A tyrosine on a β strand of the target, a DUF3022 domain-containing protein, offers a binder both a ring to lean against and a backbone to hydrogen-bond with. Around it lie neighboring strands, carrying hydrophobic and charged side chains, and a helix. Our binder is a nanobody, and both chains are numbered sequentially, without an antibody scheme.

Target: MDTIGLSQRIEEIELALVGAVESPKTPTVSAYQEGPSTFLMLSWVVETGRDTTLDARCVVTLKLGDAQIDRYTALETAKRRVVQDRLRDLVRQHVDVSRAQPASTDNCSIELDVDDSVFDVPDEPYDML

Starting nanobody: EVQLVESGGGVVQPGGSLRLSCAASGFDFIIYSMEWVRQAPGKGPEWVSSIRPPRNKTLYADSVKGRFTISRDNSKNTLYLQMNSLRPEDTALYYCARGPRFRRFGDEGDIDYSSQGTLVTVSS

Every structure and outcome here is computed, and none is measured in an experiment. Each step mutates the baseline, the best design so far.

## Step 1: positions 28 and 31

We begin with Asp28→Phe and Ile31→Pro. Binder Asp28 forms a salt bridge with target Arg57 and a hydrogen bond with Ser43. Binder Ile31 nestles among target Thr28, Val29, Met41, Ser43 and Val59, and also makes backbone hydrogen bonds.

The pair is predicted to weaken binding greatly, and no reliable complex emerges. Phenylalanine cannot pair with a charge as aspartate does, and proline lacks a backbone NH, so either could be responsible.

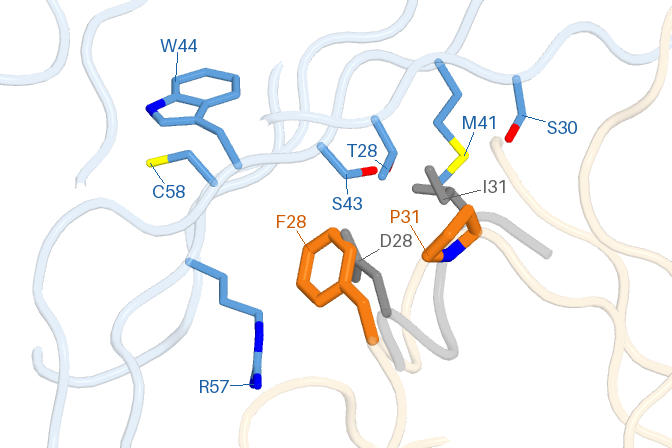
Asp28→Phe and Ile31→Pro, with old side chains gray, new ones orange, and target residues, including Thr28, Met41, Ser43 and Arg57, blue. Here and below, any dashes link polar atoms that lie close in one sampled model; the text counts only contacts that most of the models share.

## Step 2: positions 31 and 53

Ile31→Arg changes the same isoleucine, while Pro53→Ala replaces a ring resting against target Tyr32 and Met41. The variant comes out far behind in the prediction, its placement uncertain. A charge probably suits this largely nonpolar patch poorly, though trimming the proline may also matter.

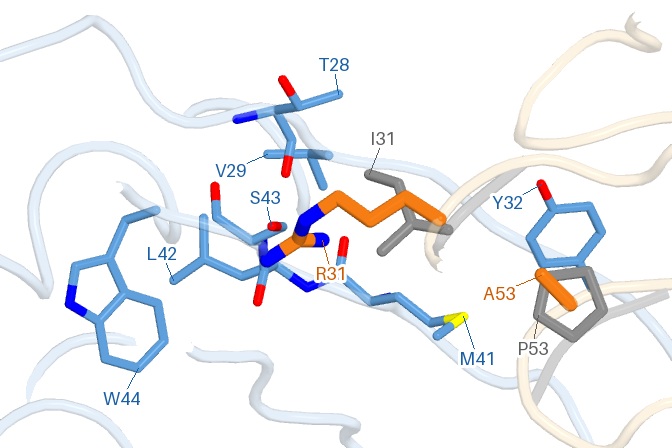
Ile31→Arg and Pro53→Ala near target Thr28, Tyr32 and Met41.

## Step 3: position 110

Asp110→Ser removes a charge from the binder's long third loop, at a residue with no lasting target contact. The mutation is predicted to be neutral and is not kept. Serine also stays clear of the target, which probably explains the indifference.

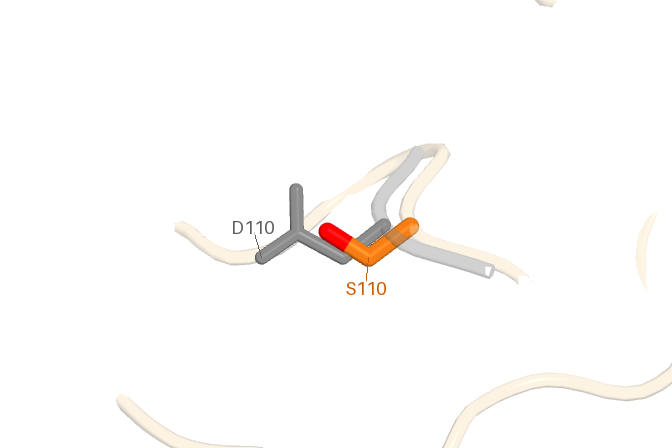
Asp110→Ser, with no target residue close enough to draw.

## Step 4: positions 28 and 54

Asp28→Phe again replaces the partner of target Arg57, now alongside Pro54→Phe. That proline lies against target Phe39, Met41 and Thr61. We expect a much weaker binder, and its contacts cannot be assigned reliably. Lost charge pairing and added bulk are both plausible causes.

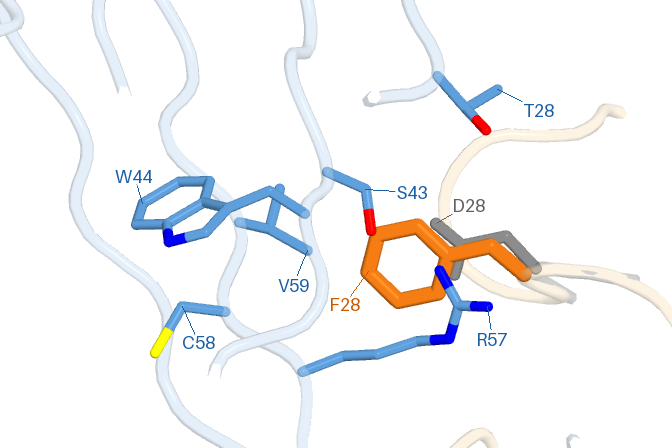
Asp28→Phe beside target Thr28, Ser43 and Arg57.

## Step 5: position 32

Tyr32→Leu changes the binder's own Tyr32, which leans on target Thr28. This is predicted to strengthen binding, and the variant becomes the baseline.

Leucine only grazes target Ser30 and Tyr32, but binder Asp28 gains packing and a hydrogen bond with target Thr28, while some other contacts lapse. The benefit may be indirect, with the smaller side chain letting its neighbors settle differently.

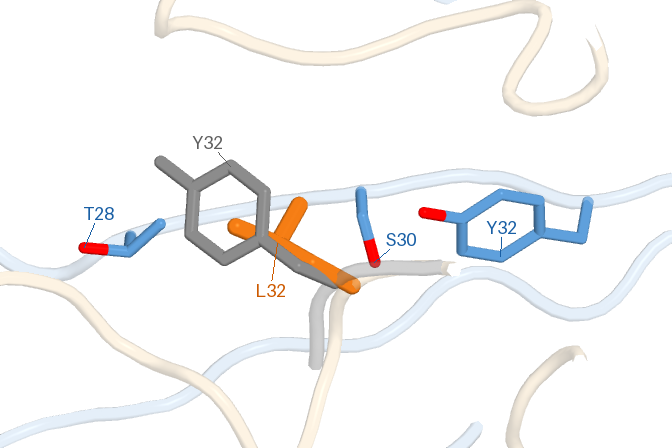
Binder Tyr32→Leu with target Thr28, Ser30 and Tyr32.

## Step 6: positions 57 and 106

Lys57→Gly removes a side chain touching target Glu34, and Gly106→Asn adds one where there is no stable contact. Together they are predicted to diminish binding sharply, leaving no trustworthy pose. Losing a positive charge near the glutamate may hurt, as may altered backbone flexibility at either position.

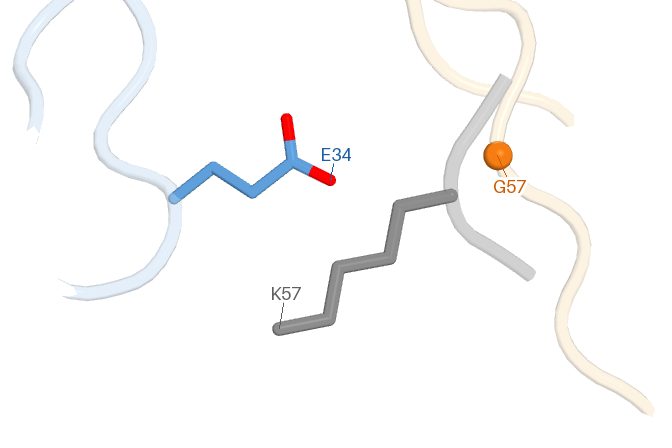
Lys57→Gly beside target Glu34.

## Step 7: positions 31 and 54

Ile31→Ala and Pro54→Phe change residues that both touch target Met41, the first also reaching Val59 and the second Phe39. The combination is predicted to be strongly deleterious, and the binder cannot be placed with confidence. Alanine may leave a gap, while phenylalanine may fit the proline's niche poorly.

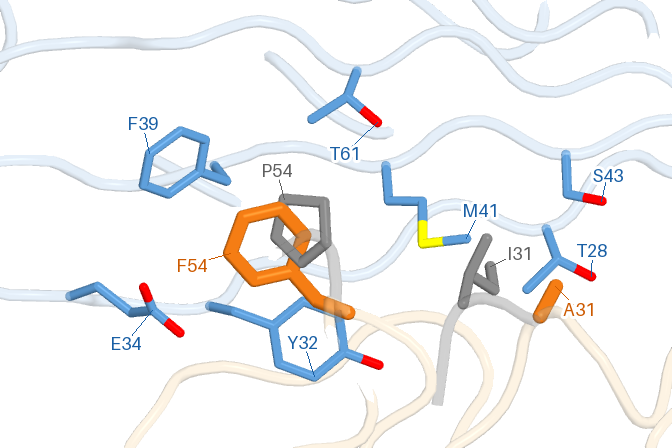
Ile31→Ala and Pro54→Phe with target Thr28, Phe39, Met41 and Thr61.

## Step 8: positions 103 and 105

Next come Arg103→Gln and Phe105→Pro. The arginine rests on target Tyr32, and the phenylalanine brushes Leu6 and Ser7 of the target helix. The variant comes out ahead in the prediction, so both mutations join the baseline.

Binder Gln103 keeps the tyrosine contact and forms backbone-to-backbone hydrogen bonds with target Ala31 and Gln33. Binder Pro105 meets target Gln33, and binder Arg104 gains a hydrogen bond to target Thr3. The loop may now pair better with the target strand, although neither mutation can be credited alone.

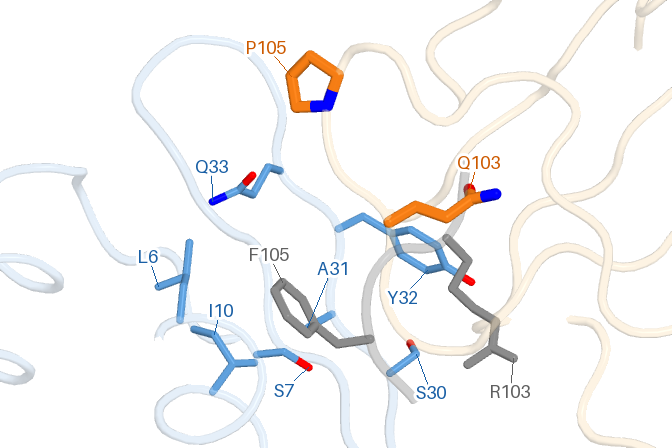
Arg103→Gln and Phe105→Pro with target Leu6, Ser7, Ala31, Tyr32 and Gln33.

## Step 9: positions 32 and 54

Leu32→Tyr restores the original residue where leucine skims target Ser30 and Tyr32. Pro54→Phe replaces the ring against target Phe39, Met41 and Thr61. The result is expected to be a far weaker binder.

The restored tyrosine finds no steady partner, and Phe54 trades target Phe39 for Glu111. Despite new contacts elsewhere, binder Ile31 loses target Val59 and binder Ser33 loses target Tyr32, suggesting that the larger rings shift the interface.

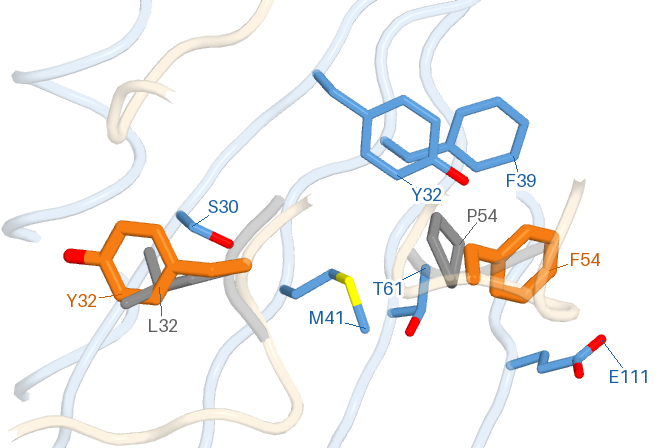
Leu32→Tyr and Pro54→Phe with target Tyr32, Phe39, Met41 and Glu111.

## Step 10: positions 32 and 101

Leu32→Thr changes the lightly engaged leucine. Arg101→Leu replaces a residue that forms a salt bridge with target Glu14 and hydrogen-bonds to the backbones of Val29 and Ala31. In the prediction, this variant falls far behind.

Both new residues make only glancing contact, and binder Gln103 loses its backbone bond to target Ala31. Losing arginine's polar reach may loosen the strand pairing, though threonine could contribute.

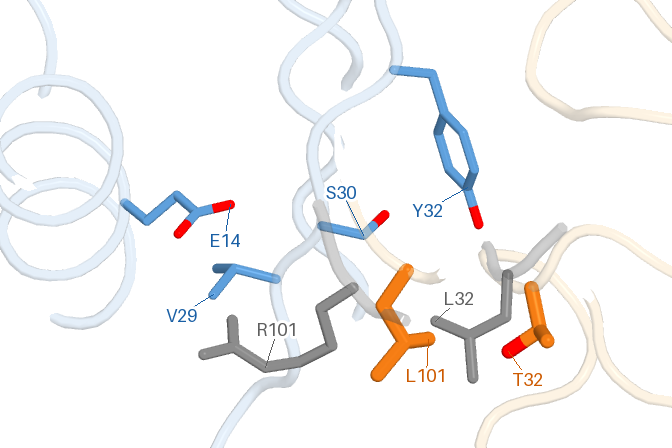
Leu32→Thr and Arg101→Leu with target Glu14, Val29, Ser30 and Tyr32.

## Step 11: position 108

Glu108→Pro alters a loop residue without persistent target contact. It is predicted to be deleterious. Proline gains no partner, and binder Arg104 slips off target Gln33, perhaps because the restricted backbone reshapes the loop.

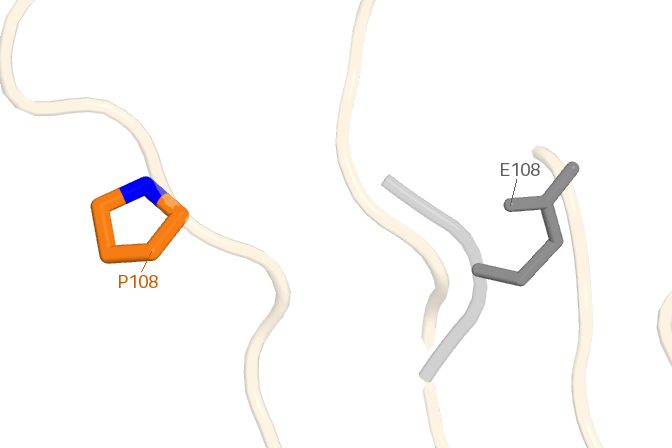
Glu108→Pro, with no target residue within drawing range.

## Step 12: positions 32 and 104

Leu32→Val shortens the leucine near target Ser30 and Tyr32. Arg104→Gly removes a side chain at a residue that hydrogen-bonds to target Thr3 and lies against Gln33. The pair is predicted to weaken binding.

Both replacements scarcely reach the target, and backbone bonds from binder Pro100 to target Tyr32 and from binder Gln103 to target Ala31 disappear. Glycine may leave the loop too mobile, but valine's share is unknown.

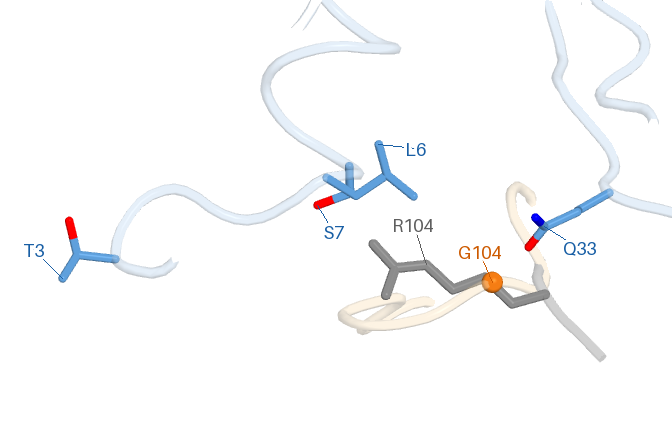
Arg104→Gly with target Thr3, Leu6, Ser7 and Gln33.

## Step 13: position 106

Gly106→Asp adds a charge at a position with no regular target partner. The variant comes out behind in the prediction. Aspartate finds no partner either, while binder Arg101 loses target Glu14 and binder Arg104 loses target Thr3 and Gln33. The loop may need glycine's backbone freedom, which would also fit the asparagine result in step 6.

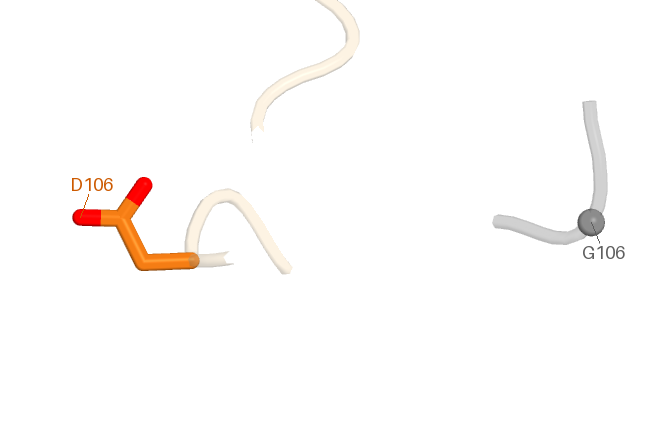
Gly106→Asp, with no target residue near enough to show.

## Step 14: positions 32 and 105

Leu32→Tyr and Pro105→Phe both restore starting residues. The leucine grazes target Ser30 and Tyr32, and the proline sits against target Gln33. The double reversal is predicted to diminish binding greatly.

Binder Phe105 reaches target Leu6 and Gln33, but the tyrosine contributes little contact. Binder Asp28, Arg101 and Arg104 each lose an interaction, so the rings may be unsettling their neighbors.

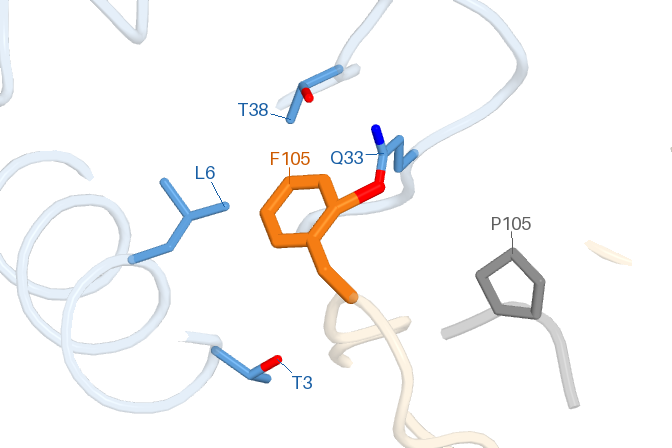
Pro105→Phe with target Thr3, Leu6 and Gln33.

## Step 15: positions 100 and 111

Pro100→Ala changes a residue whose backbone hydrogen-bonds to target Tyr32, and Ile111→Phe changes one without sustained target contact. The pair is predicted to boost binding, and both are kept. Alanine retains the bond and phenylalanine stays off the target, so these contacts do not explain the gain.

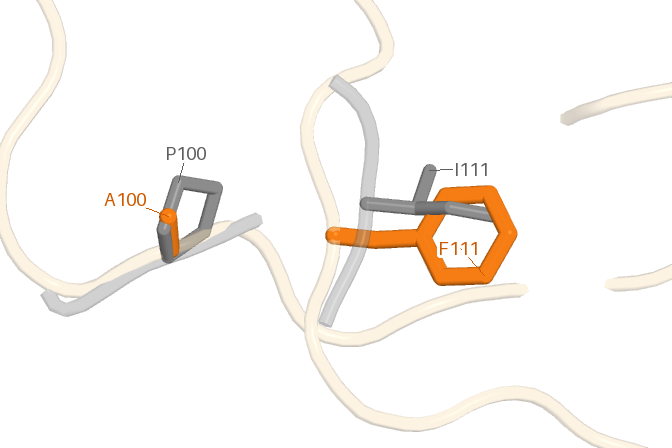
Pro100→Ala and Ile111→Phe, with no target residue close enough to draw.

## The resulting design

The best design carries Tyr32→Leu, Pro100→Ala, Arg103→Gln, Phe105→Pro and Ile111→Phe, and is expected to be a far stronger binder than the starting nanobody.

Final nanobody: EVQLVESGGGVVQPGGSLRLSCAASGFDFIILSMEWVRQAPGKGPEWVSSIRPPRNKTLYADSVKGRFTISRDNSKNTLYLQMNSLRPEDTALYYCARGARFQRPGDEGDFDYSSQGTLVTVSS

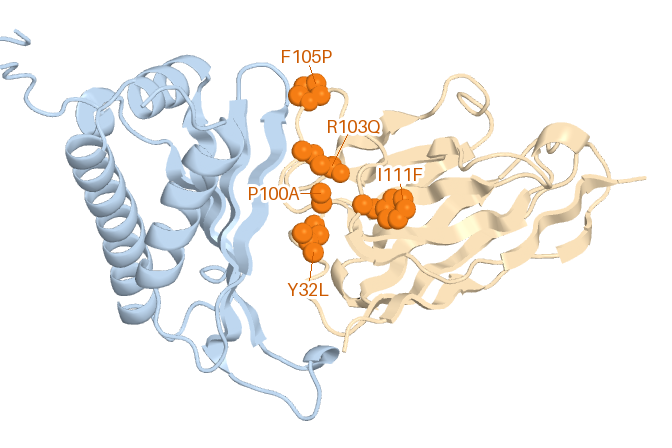
The final complex, with the target pale blue, the binder pale orange, and side chains that differ from the start as orange spheres.

## What this target wants

The predictions favor close-fitting nonpolar side chains around target Met41, supplied by binder Ile31, Pro53 and Pro54. Complementary charges flank them, with binder Asp28 facing target Arg57, Arg55 facing target Glu111, and Lys57 near target Glu34. These preferences rest on modelled contacts and paired mutations, so their individual weights are uncertain.

Along target Ala31 to Gln33, the favored designs pair backbones through binder Arg101 and Gln103, with Arg104 and Pro105 alongside and Ser33 holding the target tyrosine. At binder position 32, leucine is preferred to tyrosine.

The predictions argue against combinations that put aromatic rings at binder positions 28 or 54, replace Ile31, or remove the arginines at 101 or 104. They also disfavor aspartate at 106 and proline at 108, where loop shape appears to matter even without direct contact.